Substitutions in an antibody Fv against a carrier domain-containing protein

Target, Carrier domain-containing protein: MTEAEVDERIRALIEPFNKKGVTITNDTTFANDLEFDSLTVMDFVAEIEDEFDIIISMNQQAEIETYGQLVTAVHKLQGS

Starting Fv, numbered sequentially along each chain: VH: QVQLQESGPGLVKPSQTLSLTCSFSGFSLTTPGIGVGWIRQPSGKGLEWLAYISYKDKKRYNPSLKSRLTISKDTSKNQVSLKITSVTAADTAVYFCARLRFGAFDYWGQGTLVTVSS VL: DIQMTQSTSSLSASVGDRVTITCRASQRIDDRLAWYQQKPGKAVKLLIYYIILLQSGVPSRFSGSGSGTDYTLTISSLQQEDFATYFCQQFSSIAWTFGQGTKLEIK

The predicted pose of the binder on its target:
Amino acid sequence: MTEAEVDERIRALIEPFNKKGVTITNDTTFANDLEFDSLTVMDFVAEIEDEFDIIISMNQQAEIETYGQLVTAVHKLQGS
Amino acid sequence: QVQLQESGPGLVKPSQTLSLTCSFSGFSLTTPGIGVGWIRQPSGKGLEWLAYISYKDKKRYNPSLKSRLTISKDTSKNQVSLKITSVTAADTAVYFCARLRFGAFDYWGQGTLVTVSS
Amino acid sequence: DIQMTQSTSSLSASVGDRVTITCRASQRIDDRLAWYQQKPGKAVKLLIYYIILLQSGVPSRFSGSGSGTDYTLTISSLQQEDFATYFCQQFSSIAWTFGQGTKLEIK
Repeated sequence: MTEAEVDERIRALIEPFNKKGVTITNDTTFANDLEFDSLTVMDFVAEIEDEFDIIISMNQQAEIETYGQLVTAVHKLQGS
Repeated sequence: QVQLQESGPGLVKPSQTLSLTCSFSGFSLTTPGIGVGWIRQPSGKGLEWLAYISYKDKKRYNPSLKSRLTISKDTSKNQVSLKITSVTAADTAVYFCARLRFGAFDYWGQGTLVTVSS
Repeated sequence: DIQMTQSTSSLSASVGDRVTITCRASQRIDDRLAWYQQKPGKAVKLLIYYIILLQSGVPSRFSGSGSGTDYTLTISSLQQEDFATYFCQQFSSIAWTFGQGTKLEIK
């Protein structure tokens, strides 16, 4: 799966969580721009893990601040 | 307020199909991040995960049983169903449904006993 | 499949005791571990997920620890209502598996 295909899928998954209707770019932050609290982050990460059959460790999650970083991390974890 | 309840036939003959229904309240299987799974426990034994279905219809099956399992949902009725084909005495167990969130089963039903006997 | 092993099947203790229950995974499970409590005639109850996170409504005397393959559930001061069977569960792979359980009995 290409990074572009990963991006397309993640955009579909994040839509129910994007309550503010923020335009999502690679620099969009989860905490500040999307205003995800810790519970929302856990729900969204679990959704990603289920969709892509991957595990994002707590250490990896702590390094992911922006949408673009998430796409890159998921692509790498999927073994591409 | 989250509640789940299993219903099933009680007794099933060998080679038949076991059908189970999980009816739940206090949440909807339309909420992102939510799913429902099935777990069984033979008498005096441990817990064995069977199947899972997510709010968006993503399905997972225990690999050792996957050819015999079918999970489905009816979101409008707040129900999840499990079918197990070609049952044997080894399928005799208490069957639980449980809500999955964050990868763990946070609320469980009371369980329903199914006995496979001729 | 990742096998979860609870080496102690039964453990006796008295009210007020500090109790530890152990669980070992056959390979690394990357923080994806939960603990459950089961009593006869009652619904199974989630206690802890992600090794250390306490489920809402679970008393603070329950705690979890561990890393890699070795995990522990601790009850700091055992209460009468804590006599039950405890299961660990991994959710690090698509085939979720449980330990066989540890029954905690009155001494």

All structures and binding outcomes here are predictions from a modelled interface, not measurements.

1. Changing VH Lys56 to Arg in CDR-H2 improved the modelled interface. The lysine had rested against target Leu13 and Glu47 and formed salt bridges with Glu47 and Glu51. Arginine kept both bridges and the Leu13 contact, so the contacts alone did not explain the gain, though its broad guanidinium group may suit clustered carboxylates better. This variant became the working design.

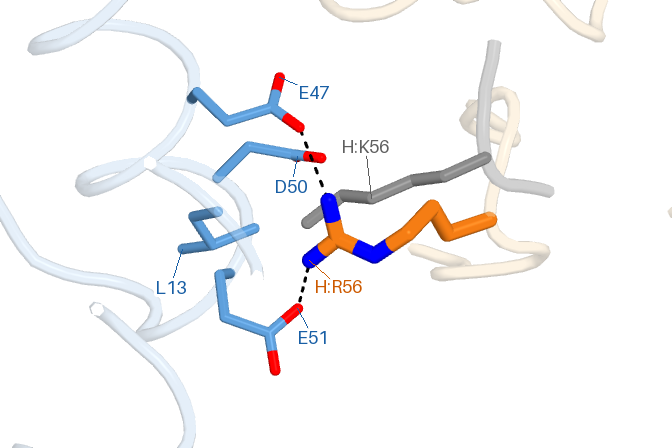
VH Lys56 to Arg, with the old side chain in gray, the new one in orange, and target Leu13, Glu47, Asp50 and Glu51 in blue. In every panel, a dashed line is a polar contact in that particular model; only those that persist from model to model count as bonds in the text.

2. With VH Gly33 to Arg in CDR-H1, the modelled interaction stayed about the same. Glycine had only grazed target Glu47, whereas arginine lay against Phe17 and Asp43 and formed a salt bridge with the latter. Meanwhile, VH Arg56 lost its bridge to target Glu47, which may have cancelled the benefit. The working design kept glycine.

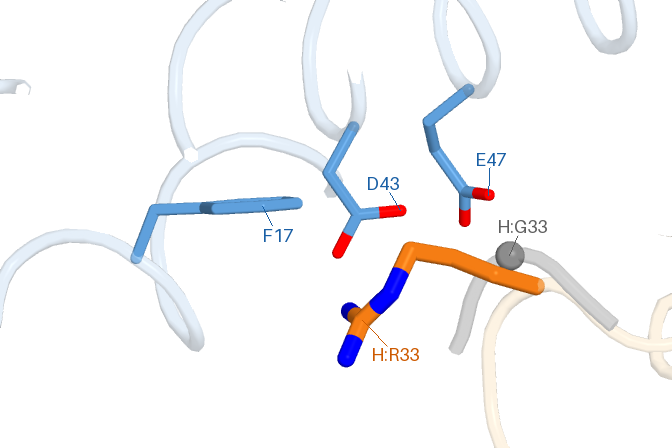
VH Gly33 to Arg, shown with target Phe17, Asp43 and Glu47.

3. The substitution VL Arg32 to Ala in CDR-L1 made the modelled interaction weaker. Arginine had held the target in three ways: a salt bridge to Glu49, packing against Ile55 and a hydrogen bond to the Ile56 backbone. Alanine, short and uncharged, kept none of these. A new hydrogen bond from VH Ser54 to target Asp50 apparently could not compensate.

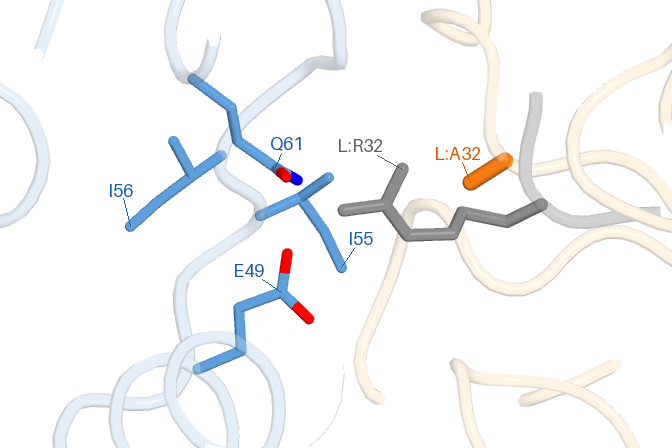
VL Arg32 to Ala, with target Glu49, Ile55, Ile56 and Gln61.

4. The modelled interface deteriorated with VL Arg32 to Gln. Glutamine still touched target Ile55 but made neither the salt bridge nor the backbone hydrogen bond, suggesting that packing alone was not enough here. Elsewhere, VH Pro32 met target Glu47 and VH Ser54 bonded to target Asp50, while VH Tyr55 lost its hydrogen bond to target Glu47.

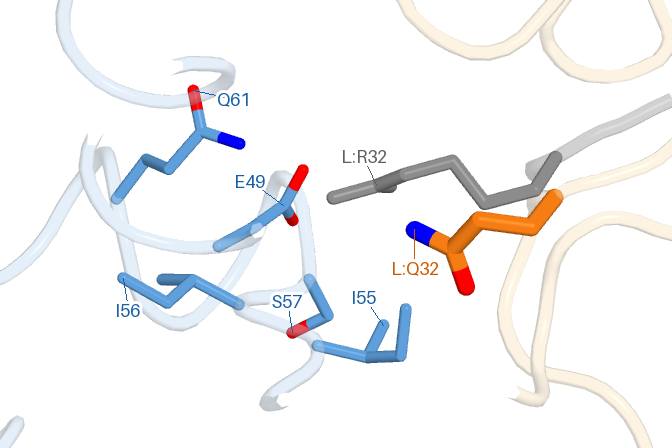
VL Arg32 to Gln, beside target Glu49, Ile55, Ile56, Ser57 and Gln61.

5. For VL Arg32 to Leu, the modelled interaction got much weaker. The Fv could not be placed reliably on the target, so there were no new contacts to interpret. Leucine's side chain can neither pair with target Glu49 nor donate a hydrogen bond to the Ile56 backbone, which probably contributed.

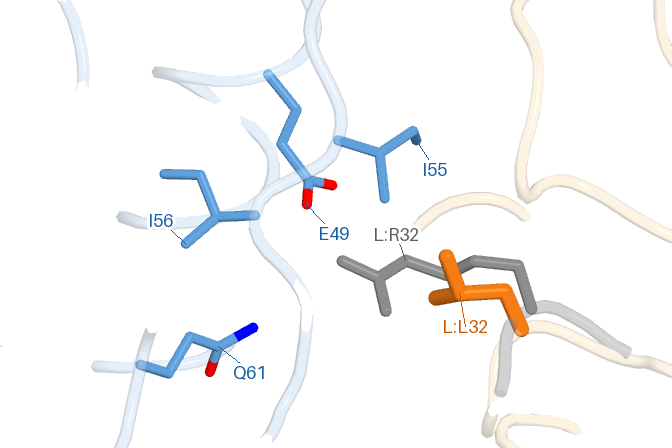
VL Arg32 to Leu, laid onto the earlier design's pose, with target Glu49, Ile55, Ile56 and Gln61.

6. With VL Arg32 to Ile, the modelled interface deteriorated sharply, and again no trustworthy binding geometry emerged. Alanine and glutamine had also given up arginine's polar contacts, at less cost, so a bulky hydrophobic group near target Glu49 may carry a penalty of its own. VL Arg32 stayed in the working design.

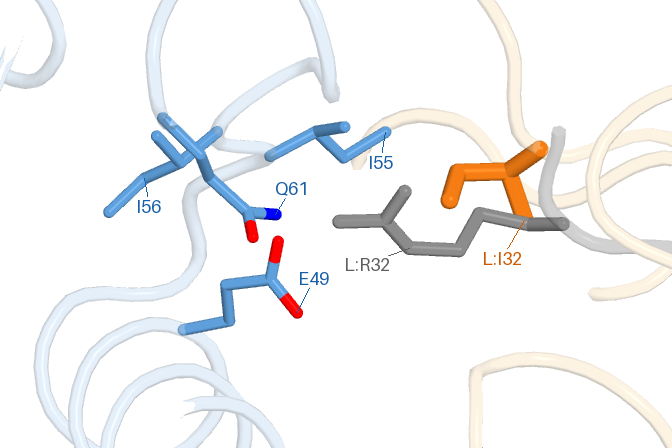
VL Arg32 to Ile, shown with target Glu49, Ile55, Ile56 and Gln61.

7. Changing VH Arg60 to Asn in CDR-H2 left the modelled interaction essentially level. Arginine's salt bridges to target Asp50 and Asp53 gave way to a glancing contact with Asp50, and VH Tyr55 lost its hydrogen bond to target Glu47. However, VH Lys58 picked up a bridge to target Asp50, so a neighbouring positive charge may have covered the loss. The substitution was not carried forward.

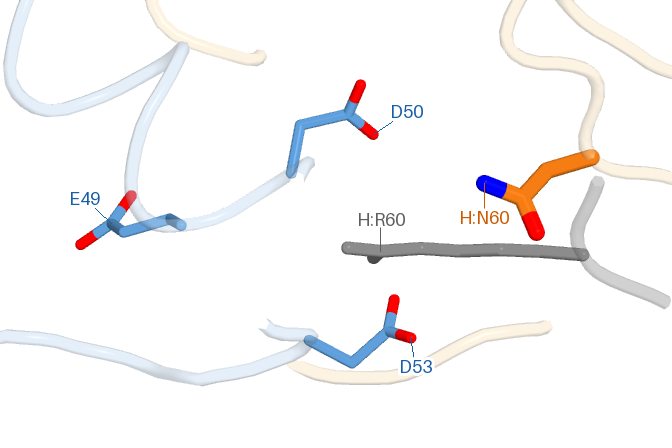
VH Arg60 to Asn, with target Glu49, Asp50 and Asp53.

8. The modelled interaction got stronger with VH Phe102 to Arg in CDR-H3. Phenylalanine had sat against target Leu39, Met42 and Asp43. Arginine preserved that packing and added a salt bridge to Asp43. Its hydrocarbon stem and charged tip seem well matched to a stretch of helix where hydrophobic and acidic residues adjoin. This variant became the working design.

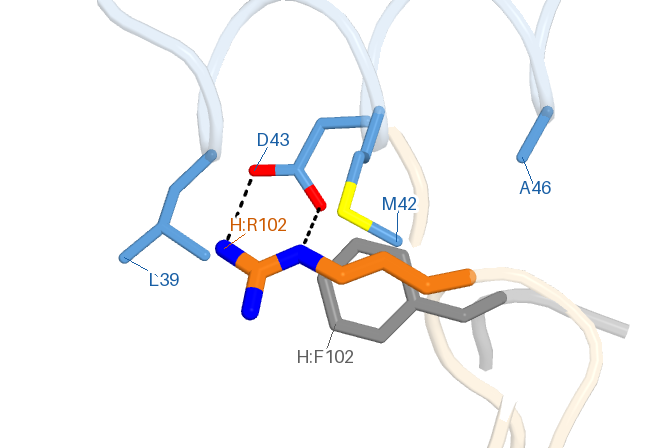
VH Phe102 to Arg, beside target Leu39, Met42, Asp43 and Ala46.

9. The substitution VH Arg102 to His weakened the modelled interaction. Histidine stayed against target Met42 and Asp43, but it no longer reached Leu39, and a hydrogen bond replaced the Asp43 salt bridge. The backbone of VH Gly33 gained a hydrogen bond to target Glu47. Taken with phenylalanine, this suggested that the position benefits from both reach and charge, and arginine was retained.

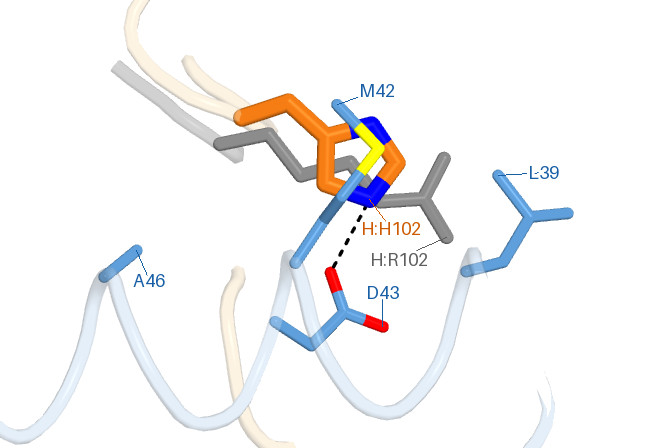
VH Arg102 to His, with target Leu39, Met42, Asp43 and Ala46.

10. With VH Arg56 to Asn, the modelled interface deteriorated. In the working design, this arginine leaned on target Leu13 and by now bridged to Asp50 as well as Glu47 and Glu51. The shorter, neutral asparagine merely brushed Glu47. VH Lys58 also lost its bridge to target Asp53, and a hydrogen bond from the VH Gly33 backbone to target Glu47 seemed too little in return.

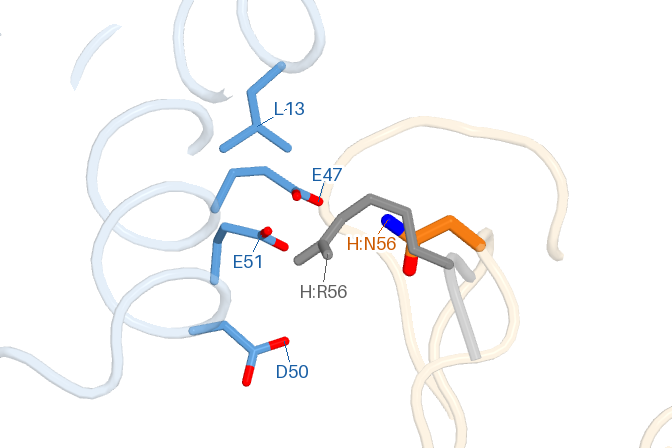
VH Arg56 to Asn, shown with target Leu13, Glu47, Asp50 and Glu51.

11. Changing VL Leu53 to Val in CDR-L2 made little difference to the modelled interaction. Leucine had packed against target Met42, which the shorter valine hardly reached. VH Pro32 lost contact with target Phe17, while the VH Gly33 backbone bonded to target Glu47. VL Tyr49 and Tyr50 also covered target Met42, perhaps making the leucine less important. The working design was left as it was.

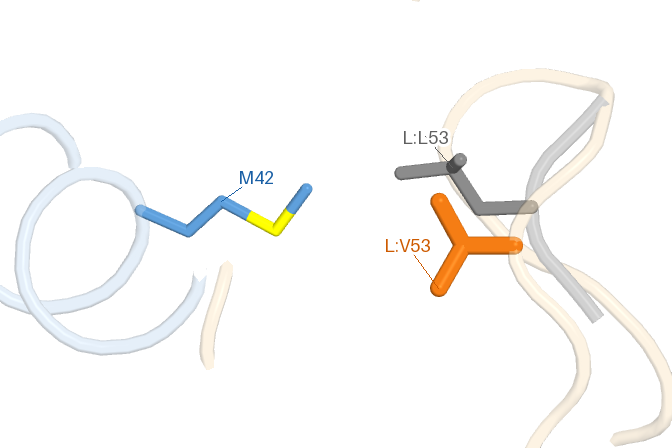
VL Leu53 to Val, next to target Met42.

12. For VH Arg56 to Thr, the modelled interaction got weaker. Threonine made no lasting contact, giving up target Leu13 and the bridges to Glu47, Asp50 and Glu51, although VH Tyr52 gained a hydrogen bond to target Asp50. As with asparagine, the likely problem was too little length and no charge for this acidic patch. VH Arg56 was kept.

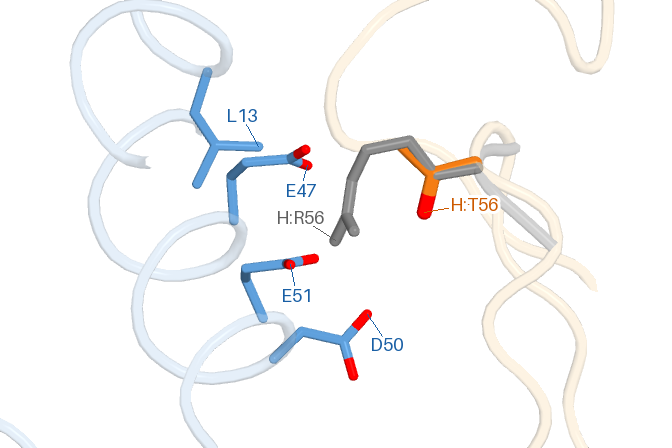
VH Arg56 to Thr, with target Leu13, Glu47, Asp50 and Glu51.

13. The modelled interface deteriorated with VH Arg101 to Asn in CDR-H3. Arginine had formed a salt bridge with target Asp43, whereas asparagine found no stable partner. VH Arg102 also came away from target Met42, and VH Pro32 from target Phe17. New contacts from VH Tyr52 to target Asp50 and from the VH Gly33 backbone to target Glu47 apparently fell short of offsetting these losses.

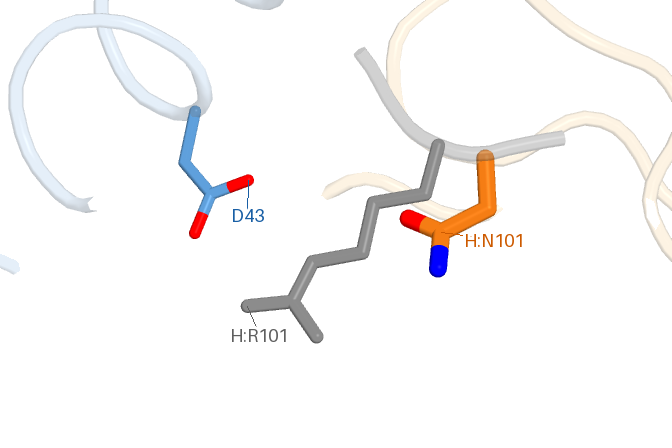
VH Arg101 to Asn, beside target Asp43.

14. The substitution VH Arg101 to Ala gave a weaker modelled interaction. The bridge to target Asp43 disappeared with no other contact changes, making this the cleaner test of the position. That charge pair seemed to matter even with VH Arg102 engaging the same aspartate. VH Arg101 remained in the working design.

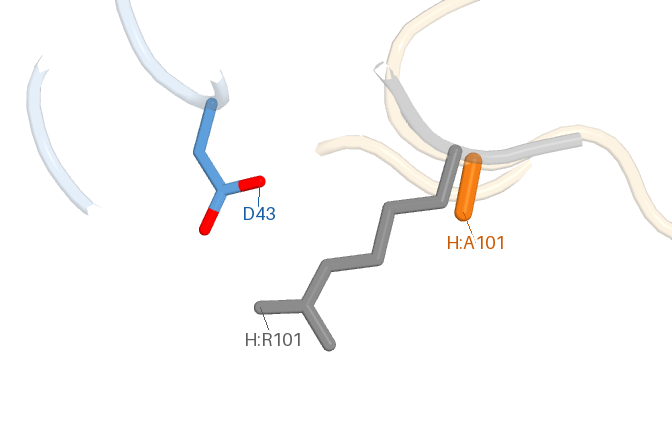
VH Arg101 to Ala, shown with target Asp43.

15. With VH Gly103 to His in CDR-H3, the modelled interface improved. Glycine had made no consistent contact, while histidine settled against target Ala46 and hydrogen-bonded to Glu49, plausibly filling unused space with a polar ring. VH Tyr52 also gained packing and a hydrogen bond with target Asp50. These gains apparently outweighed losing the VH Tyr55 hydrogen bond to target Glu47, the VH Lys58 bridge to target Asp53 and the VL Asp31 contact with target Met58. The substitution was kept.

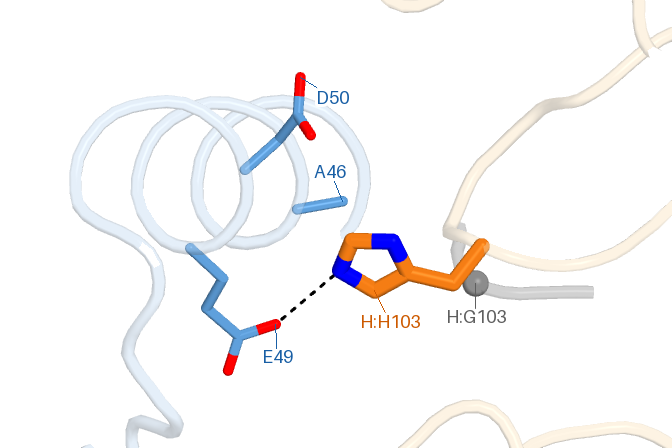
VH Gly103 to His, with target Ala46, Glu49 and Asp50.

The best variant overall combined VH Lys56 to Arg, VH Phe102 to Arg and VH Gly103 to His. Its modelled interaction was far stronger than that of the starting Fv, and its interface was predicted with confidence.

Final Fv: VH: QVQLQESGPGLVKPSQTLSLTCSFSGFSLTTPGIGVGWIRQPSGKGLEWLAYISYRDKKRYNPSLKSRLTISKDTSKNQVSLKITSVTAADTAVYFCARLRRHAFDYWGQGTLVTVSS VL: DIQMTQSTSSLSASVGDRVTITCRASQRIDDRLAWYQQKPGKAVKLLIYYIILLQSGVPSRFSGSGSGTDYTLTISSLQQEDFATYFCQQFSSIAWTFGQGTKLEIK

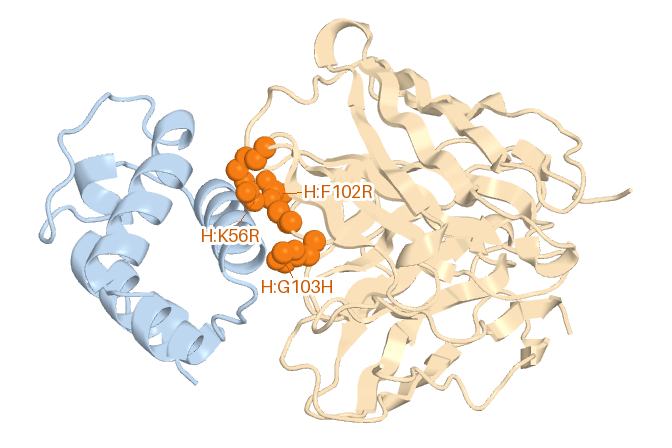
The whole final complex, with the target in pale blue, the Fv in pale orange and the side chains that differ from the start as orange spheres.

Against this target, the predictions favor long, positively charged side chains that reach the acidic residues from Asp43 to Glu51, ideally while lying against a hydrophobic neighbour. Arginine was the best residue tried at VH 56 (target Leu13, Glu47, Asp50 and Glu51), VH 101 (target Asp43), VH 102 (target Leu39, Met42 and Asp43) and VL 32 (target Glu49, Ile55 and the Ile56 backbone). At VH 103, they favor histidine over glycine, for contact with target Ala46 and Glu49.

Charge did not help everywhere: adding arginine at VH 33 or removing it at VH 60 changed the modelled interaction little, as did shortening VL Leu53. The predictions argue against short or neutral replacements for the key arginines, and most strongly against leucine or isoleucine at VL 32.